# Tuning an antibody Fv against a bacterial ASCH domain-containing protein

The target was an ASCH domain-containing protein from bacteria.

Target sequence: MPCNILLISIKPEYANKIFEEQTKQVELRRVRTRVKTGDIVIVYASSPKKTFLGFFEVNFVVEKKASKNGLKEFWEQVKDHAGIKRKDFYKYYEGASVAVGIFFINAKKFENPIELHRLKEKISYLRPPQSYRYLNETEYKTIMLLGGENSYIMANKQTTNINY

Starting Fv: VH: QVQLVQSGAEVKKPGASVKVSCKASGYLFLLDIIHWVRQAPGQGLEWMGRIKVDDGDTKYAPRLQDRVTMTRDTSTSTVYMELSSLRSEDTAVYYCARLPGGEGASRYWGQGTTVTVSS VL: DVVMTQSPLSLPVTLGQPASISCKSSQSVLLSDGDSLLNWFQQRPGQSPRRLIYEASDRDSGVPDRFSGSGSGTDFTLKISRVEAEDVGVYYCMQSLGGKATFGQGTRLEIK

Predicted starting complex, target first:
């Protein structure tokens, strides 16, 4: 049961809804993804924040056709958990062919949120993605260590054998 | 579409404990954050605490944290609030609720559970 | 521990007239993105509370447009442009910063 470790870029207002307001438990996308159940996702709040805020675990993924009826059904599935207003939801999906909901659990804000420039002092090649990407072991360990989550690394479902 | 259905009224003596249940129906119980709010007769609303269903994480009002325990059972879609060392001032209606998020977030309240503490 | 203070606590209003309720927090409830985590609830006699306004000014679905919220940071107002008989009840503000919640004392709205 190994999981992947991902880094996802989210606008600061929606990242706040995950970690500060705690009103968002589904991330909306308008393209298909390869994200799957059990993946660990580190959240980077994009400009102007430029900060690694925390992480969550993927619970399940829903995919709908972005037709009028498909979006209506999808809105009913996500409206309580998406942290988005109805008008912004429909605006986001204008012109889309697919609607994807990444439902997540166990969201946790880092004890020490990490500014991008500080992380680059440790990993000079690191670049946040436009949307999302997989992390290598060095990136994951460094981010979790700097974020103050050493105990979570050890408990992370045995997907990696990480020593400090 | 989500309903929160609470257990029935209770009469307790001072010093006893009460455990109120709140059964959720509907989609995605594991994603819910359930709050408990009480209202003494003729008084306003008092927040008691909340539980995150996914990991069981709790936060309690400071005035109650020594006496309140919130738990959940994901197999029965139920959360519980237990208040110990009851006093007459604990006489109230106890609500479970999904409290606020954005426009689409649930704002459902349970029907309330009357707890009466009398000697 | 954030304290929420409402005024007035009792608000008799003539049917069809406007009503205004103030809510002040002891600390800012403003997030860095400009949203204020301030909600307004209505409790009609014998009923559970229901939310009217979230994020200081956004109406929930099904809430009549005669209800409006305004304010930011520490000072907030709920307005009813034309009070109707069904508006009788107690109105509460609530902040939810940090995953906790705090209610104001409530404002009892009555038809004069």
């Amino acid at each position: 049961m190994p999981c992947n470790i991902l880094l996802i870029s989210i606008k600061p207002e929606y990242a706040n809804k995950i970690f500060e307001e705690q009103t968002k438990q589904v991330e909306l996308r308008r393209v298909r993804t390869r994200v799957k159940t059990g993946d660990i996702v580190i959240v980077y709040a994009s400009s102007p924040k430029k900060t690694f805020l925390g992480f969550f675990e993927v619970n399940f993924v829903v995919e709908k056709k972005a037709s009028k009826n498909g979006l209506k059904e999808f809105w009913e599935q996500v409206k309580d958990h998406a942290g988005i207003k109805r008008k912004d939801f429909y605006k986001y999906y204008e012109g889309a062919s697919v609607a994807v909901g990444i439902f997540f659990i166990n969201a946790k804000k880092f004890e020490n949120p990490i500014e991008l420039h500080r992380l680059k002092e440790k990993i000079s090649y690191l670049r946040p993605p436009q949307s999302y990407r997989y992390l290598n072991e060095t990136e994951y360990k460094t981010i979790m260590l700097l974020g103050g989550e050493n105990s979570y690394i050890m408990a992370n479902k045995q997907t990696t054998n990480i020593n400090y | 579409q989500v309903q929160l259905v609470q257990s029935g009224a209770e009469v307790k003596k001072p010093g006893a404990s009460v455990k109120v249940s709140c059964k959720a129906s509907g989609y995605l119980f594991l994603l819910d954050i359930i709050h408990w709010v009480r209202q003494a007769p003729g008084q306003g609303l008092e927040w008691m605490g909340r539980i995150k269903v996914d990991d069981g994480d709790t936060k309690y009002a400071p005035r109650l944290q020594d006496r309140v325990t919130m738990t959940r059972d994901t197999s029965t879609s139920t959360v519980y609030m237990e208040l110990s060392s009851l006093r007459s001032e604990d006489t109230a209606v106890y609500y479970c609720a999904r409290l606020p998020g954005g426009e689409g977030a649930s704002r459902y309240w349970g029907q309330g559970t009357t707890v009466t503490v009398s000697s | 521990d954030v304290v929420m203070t409402q005024s007035p606590l009792s608000l008799p209003v003539t049917l069809g007239q406007p009503a205004s309720i103030s809510c002040k927090s002891s600390q800012s409830v403003l997030l860095s993105d400009g949203d204020s985590l301030l909600n307004w609830f209505q409790q009609r006699p014998g009923q559970s509370p229901r939310r009217l306004i979230y994020e200081a000014s956004d109406r929930d679905s099904g809430v009549p447009d005669r209800f409006s919220g305004s304010g930011s940071g520490t000072d907030f107002t709920l307005k009813i442009s034309r009070v109707e008989a069904e508006d009788v009840g107690v109105y509460y503000c609530m902040q939810s910063l940090g995953g906790k919640a705090t209610f104001g004392q409530g404002t009892r709205l009555e038809i004069k």

Every structure and every effect on binding described here was predicted by computation, not measured.

## The heavy-chain loops CDR-H3 and CDR-H2

The first mutant was H:Ala105→Tyr, and the predicted call was that binding stayed about flat. (H: and L: mark the binder's heavy and light chains, each numbered sequentially; target residues carry no prefix.) The alanine, in CDR-H3, had made a backbone-to-backbone hydrogen bond with Lys79. Tyrosine rested against Asp80 instead, and the neighbouring H:Ser106 lost its backbone hydrogen bond to that aspartate. New packing may have roughly paid for the lost bonds. The starting design remained the current lead.

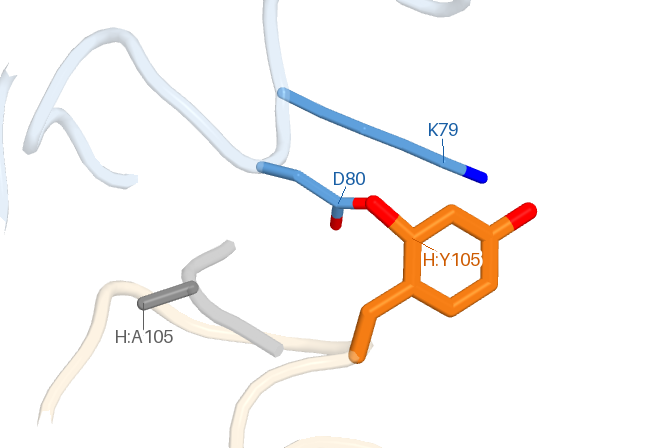
H:Ala105→Tyr beside Lys79 and Asp80, with the old binder laid onto the new pose, the old side chain in gray, the new one in orange and target residues in blue. Here and below, any dashes link polar atoms that lie close in one sampled model; a bond that most other predictions lack is treated as absent in the text.

Following H:Asp55→Glu, the binder was expected to hold the target less tightly. This CDR-H2 aspartate had only grazed Asn106, and glutamate offered the same charge on a longer arm. The mutant could not be placed reliably on the target, so contacts could not explain the loss. Aspartate stayed.

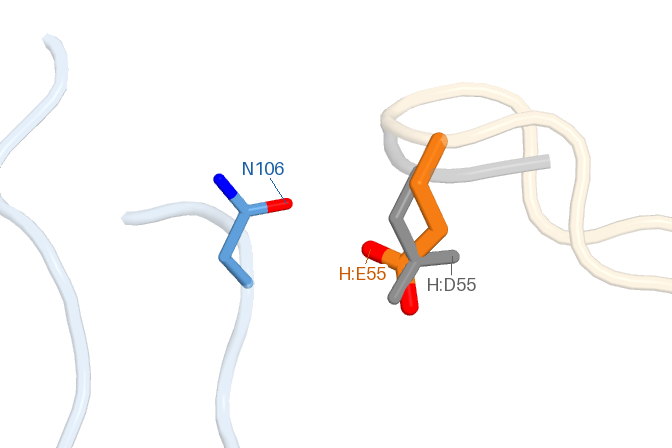
H:Asp55→Glu near the target's Asn106.

Introduced into the current lead, H:Gly104→Ala produced a computed loss in binding. The glycine's backbone, in CDR-H3, had been hydrogen-bonded to the backbone of Asp80. Glycine can adopt conformations that are costly for other residues, and the loop may have needed one here, although the mutant's pose was too uncertain to confirm this. The replacement was dropped.

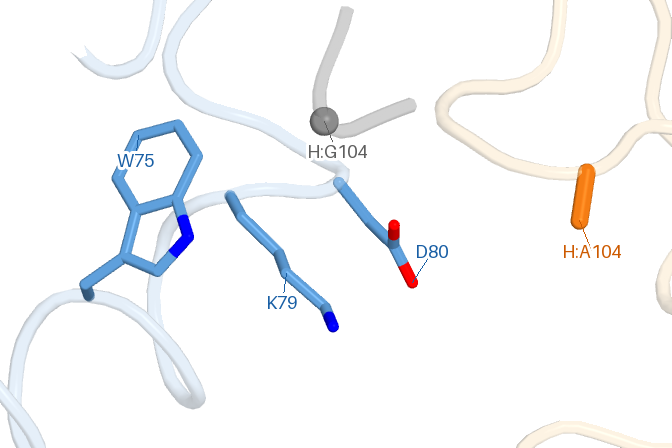
H:Gly104→Ala laid onto the earlier design's pose, with Trp75, Lys79 and Asp80.

The model said that H:Asp54→Glu weakened the interface. In CDR-H2, the aspartate had lain against Ile105 while forming a hydrogen bond to the backbone of Asn106. A backbone partner has little freedom to adjust, so side-chain length plausibly mattered, but no dependable pose emerged for the mutant. The current lead was unchanged.

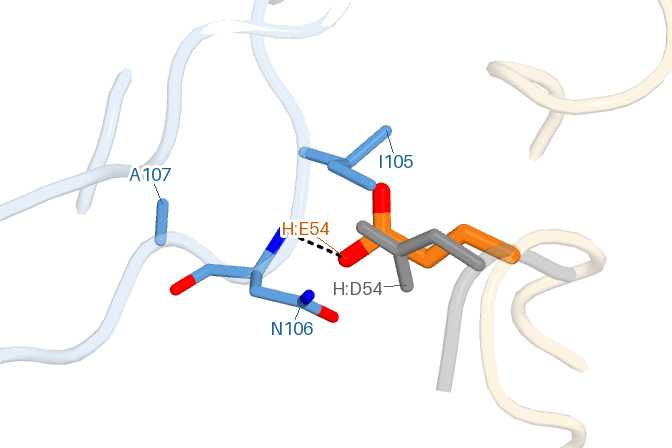
H:Asp54→Glu with Ile105, Asn106 and Ala107 of the target.

For the H:Pro100→Leu mutant, the predicted interface bound better. Proline, in CDR-H3, had just brushed Thr23, and leucine made similarly faint contact with both Thr23 and Glu21. In the light chain, the hydrogen bond to Asn16 passed from L:Ser32 to L:Asp33. Such small changes hardly accounted for the gain; removing proline's ring may have let the loop settle differently. This mutant became the current lead.

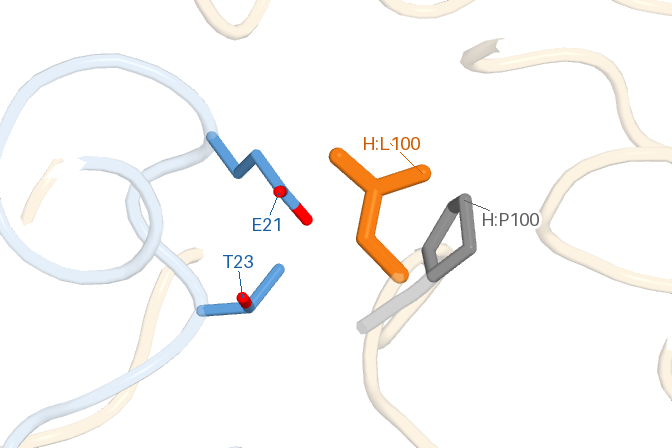
H:Pro100→Leu next to Glu21 and Thr23.

With H:Glu103→Tyr, the modelled association seemed to deteriorate sharply. The CDR-H3 glutamate had leaned on Lys85, at the start of a basic stretch continuing through Arg86 and Lys87. Exchanging a negative charge for a bulky neutral ring may have removed a useful attraction, though the mutant gave no trustworthy pose to check. Glutamate was retained.

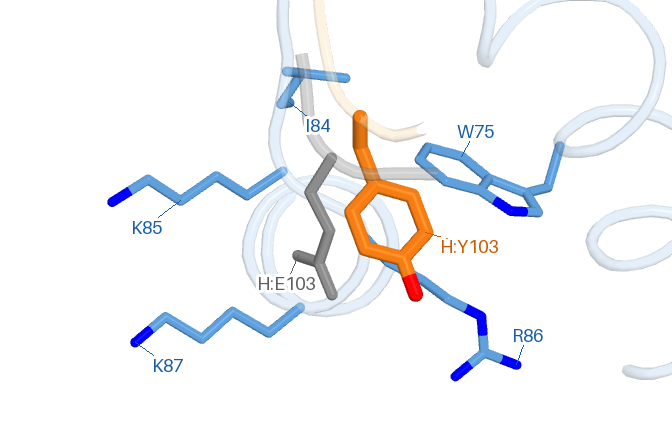
H:Glu103→Tyr with Trp75, Ile84, Lys85, Arg86 and Lys87.

## CDR-H1 and CDR-H2 around Gln25, Phe103 and Ile105

The predicted call for H:Leu31→Val was that binding went down. Leucine, in CDR-H1, had nestled against Gln25, His81 and Phe103. Valine still met Gln25 and His81 but no longer reached Phe103. Both side chains are hydrophobic, so the likely difference was reach: leucine's extra carbon carried it to the aromatic residue. Leucine stayed.

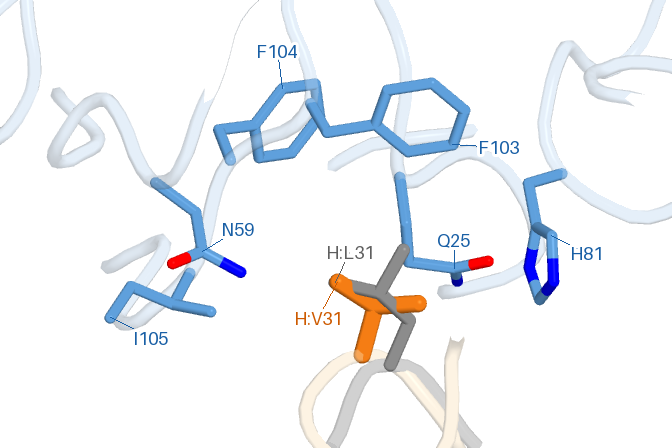
H:Leu31→Val among target residues including Gln25, His81 and Phe103.

Following H:Asp54→Asn, the binder was predicted to bind less tightly. Asparagine, similar in size but neutral, stayed against Ile105 and hydrogen-bonded to Gln25 in place of the Asn106 backbone. Contacts shifted across CDR-H1 as well. H:Leu28 left Phe60 and His81 for Gln77, and H:Leu30 lost Ile105, while Gln25 gained a hydrogen bond from the H:Leu31 backbone and packing from H:Ile33. The new contacts with glutamines apparently did not repay the lost backbone bond and hydrophobic packing, and the mutant was set aside.

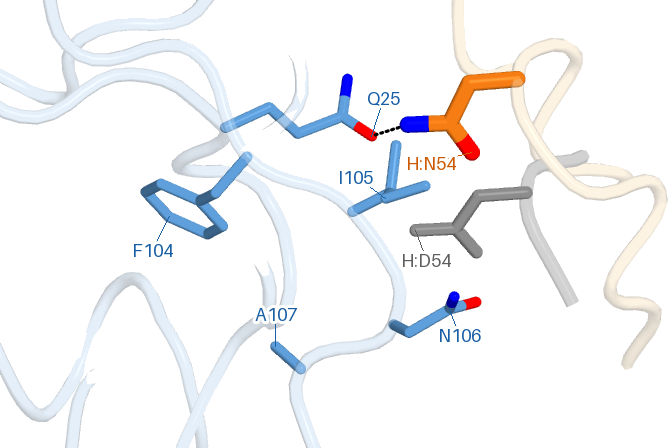
H:Asp54→Asn with Gln25 and the target segment from Phe104 to Ala107.

Placed in the current lead, H:Ile33→Val produced a gain in computed binding. The CDR-H1 isoleucine had pressed against Gln22, whereas valine only skimmed Gln22 and Gln25. Less contact is no explanation in itself, but a smaller hydrophobic group may have crowded these polar side chains less. The replacement was carried forward alongside H:Leu100.

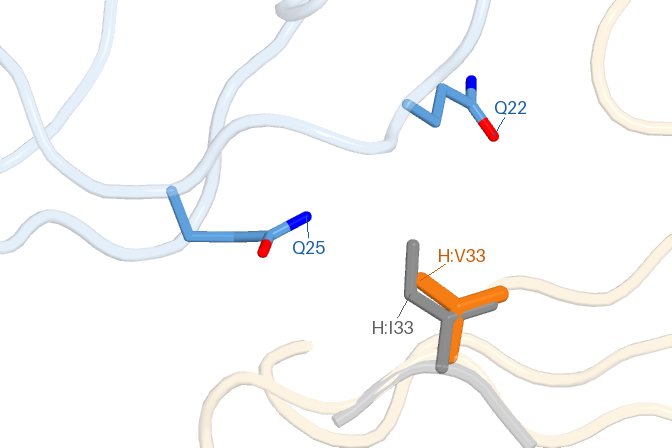
H:Ile33→Val beside Gln22 and Gln25.

## CDR-L1 and the base of CDR-H3 against acidic residues

According to the model, L:Leu31→Val strengthened the interface. This CDR-L1 leucine had sat against Glu21, and valine made no consistent contact with the target. Nearby, L:Asp35 was no longer close to the like-charged Glu21, although L:Asp33 now approached the equally negative Glu13. Relief around Glu21 may have outweighed the new repulsion, but the contacts did not settle the matter. Valine joined the current lead.

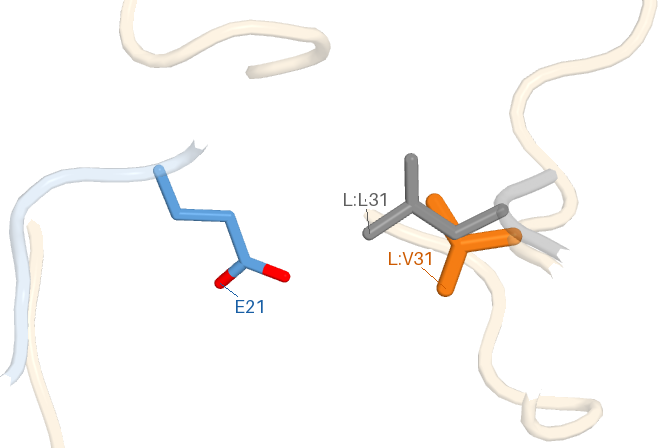
L:Leu31→Val near the target's Glu21.

For the H:Arg98→His mutant, the modelled interface bound worse. Arginine, at the base of CDR-H3, had lain along Asp80 and formed a salt bridge with it. Histidine, shorter and mostly uncharged at neutral pH, kept no lasting contact with the target. Losing the ion pair was the likely cause, and arginine was kept.

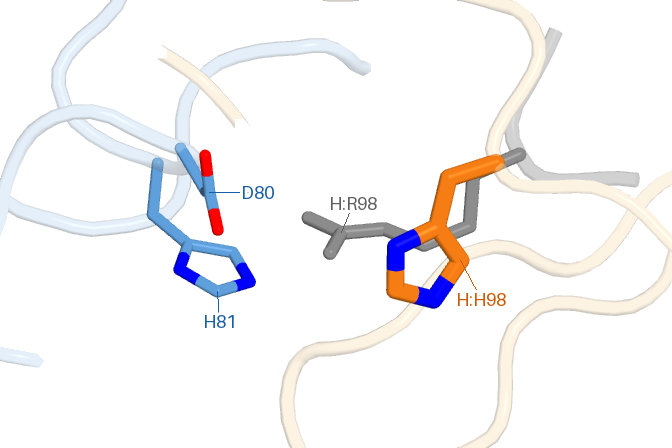
H:Arg98→His with Asp80 and His81.

With L:Asp33→Gly, the predicted association seemed to improve. The CDR-L1 aspartate had been pressed against Glu13, putting like charges side by side. Glycine scarcely reached Glu13, and in the heavy chain H:Leu28 regained its packing against His81. Removing the repulsion probably helped: a side chain can touch the target and still cost more than it contributes. This mutant became the current lead.

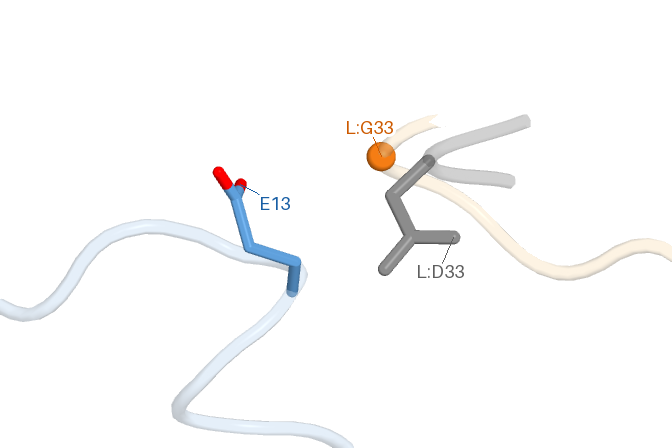
L:Asp33→Gly beside the target's Glu13.

## Loops that meet the target backbone

For L:Gly99→Ala, the computed call was that binding went down. This CDR-L3 position kept its backbone-to-backbone hydrogen bond with Glu20, and alanine added packing against Gln22. Elsewhere, however, L:Glu55 lost a salt bridge with Lys85. The extra methyl group may have nudged the light chain enough to trade an ion pair for a modest contact. Glycine stayed.

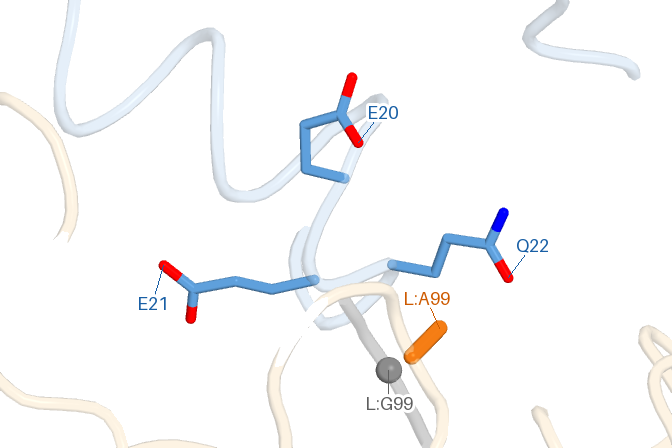
L:Gly99→Ala with Glu20, Glu21 and Gln22.

Following H:Leu100→Lys, the binder was expected to bind less tightly. Leucine by now rested against Thr23; lysine preserved that contact and added a hydrogen bond to the backbone of Glu21. The contacts alone therefore did not explain the loss. Possibly, stripping water from the charged amine cost more than the bond returned. The current lead kept leucine.

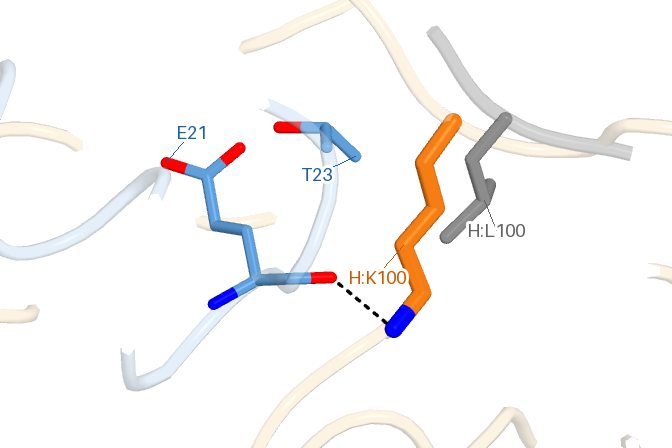
H:Leu100→Lys next to Glu21 and Thr23.

Tried again in the updated current lead, H:Asp54→Glu produced a large loss in predicted binding. Glutamate kept both the packing against Ile105 and the hydrogen bond to the Asn106 backbone. However, H:Leu30 came away from Ile105, while the backbone of L:Ser32 gained a hydrogen bond to Asn16. Asparagine at H:54 had cost the same H:Leu30 contact, suggesting that aspartate's length and charge together helped seat the neighbouring loop, though the size of this loss was not fully explained. The replacement was discarded.

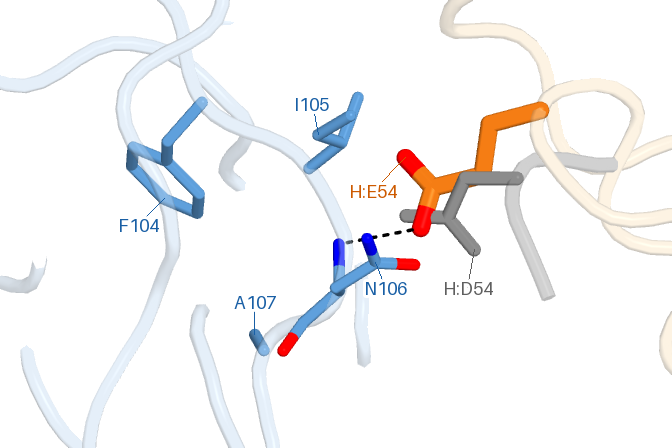
H:Asp54→Glu with Phe104, Ile105, Asn106 and Ala107.

## The interface as a whole

The best design overall carried H:Ile33→Val + H:Pro100→Leu + L:Leu31→Val + L:Asp33→Gly. It was predicted to bind far better than the starting Fv, and its interface was modelled with confidence.

Final Fv: VH: QVQLVQSGAEVKKPGASVKVSCKASGYLFLLDVIHWVRQAPGQGLEWMGRIKVDDGDTKYAPRLQDRVTMTRDTSTSTVYMELSSLRSEDTAVYYCARLLGGEGASRYWGQGTTVTVSS VL: DVVMTQSPLSLPVTLGQPASISCKSSQSVLVSGGDSLLNWFQQRPGQSPRRLIYEASDRDSGVPDRFSGSGSGTDFTLKISRVEAEDVGVYYCMQSLGGKATFGQGTRLEIK

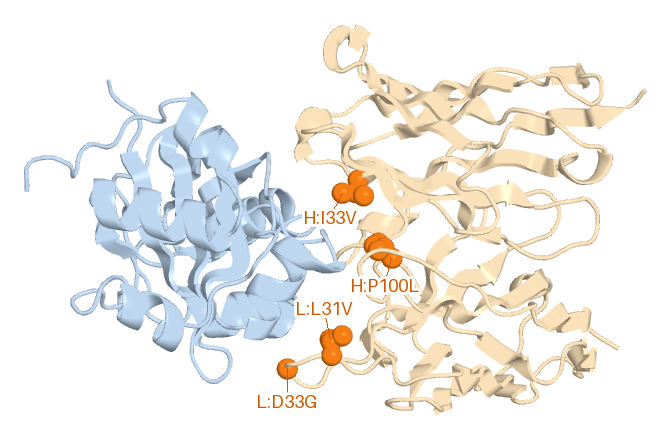
The final complex, with the target in pale blue, the binder in pale orange and the side chains that differ from the start as orange spheres.

The predictions favored a binder that laid hydrophobic CDR-H1 side chains on the target: H:Leu28 on Phe60 and His81, H:Leu30 on Ile105, and H:Leu31, long enough to reach Phe103. Beside them, H:54 did best as a short, charged aspartate bonded to the Asn106 backbone. Complementary charges carried much of the rest, with H:Arg98 paired to Asp80, L:Glu55 to Lys17 and Lys85, and L:Asp58 to Lys85. Hydrogen bonds linked H:Arg50 to Gln22, L:Ser32 to Asn16 and the L:Gly99 backbone to Glu20.

Elsewhere, the predictions preferred leucine over proline or lysine at H:100, the smaller valine at H:33 and L:31, and glycine over an acid at L:33, opposite Glu13. They argued against lengthening H:Asp54 or H:Asp55, exchanging H:Glu103 for tyrosine, and adding even a methyl group to H:Gly104 or L:Gly99. On this surface, matching size and charge appeared to count for more than adding contacts.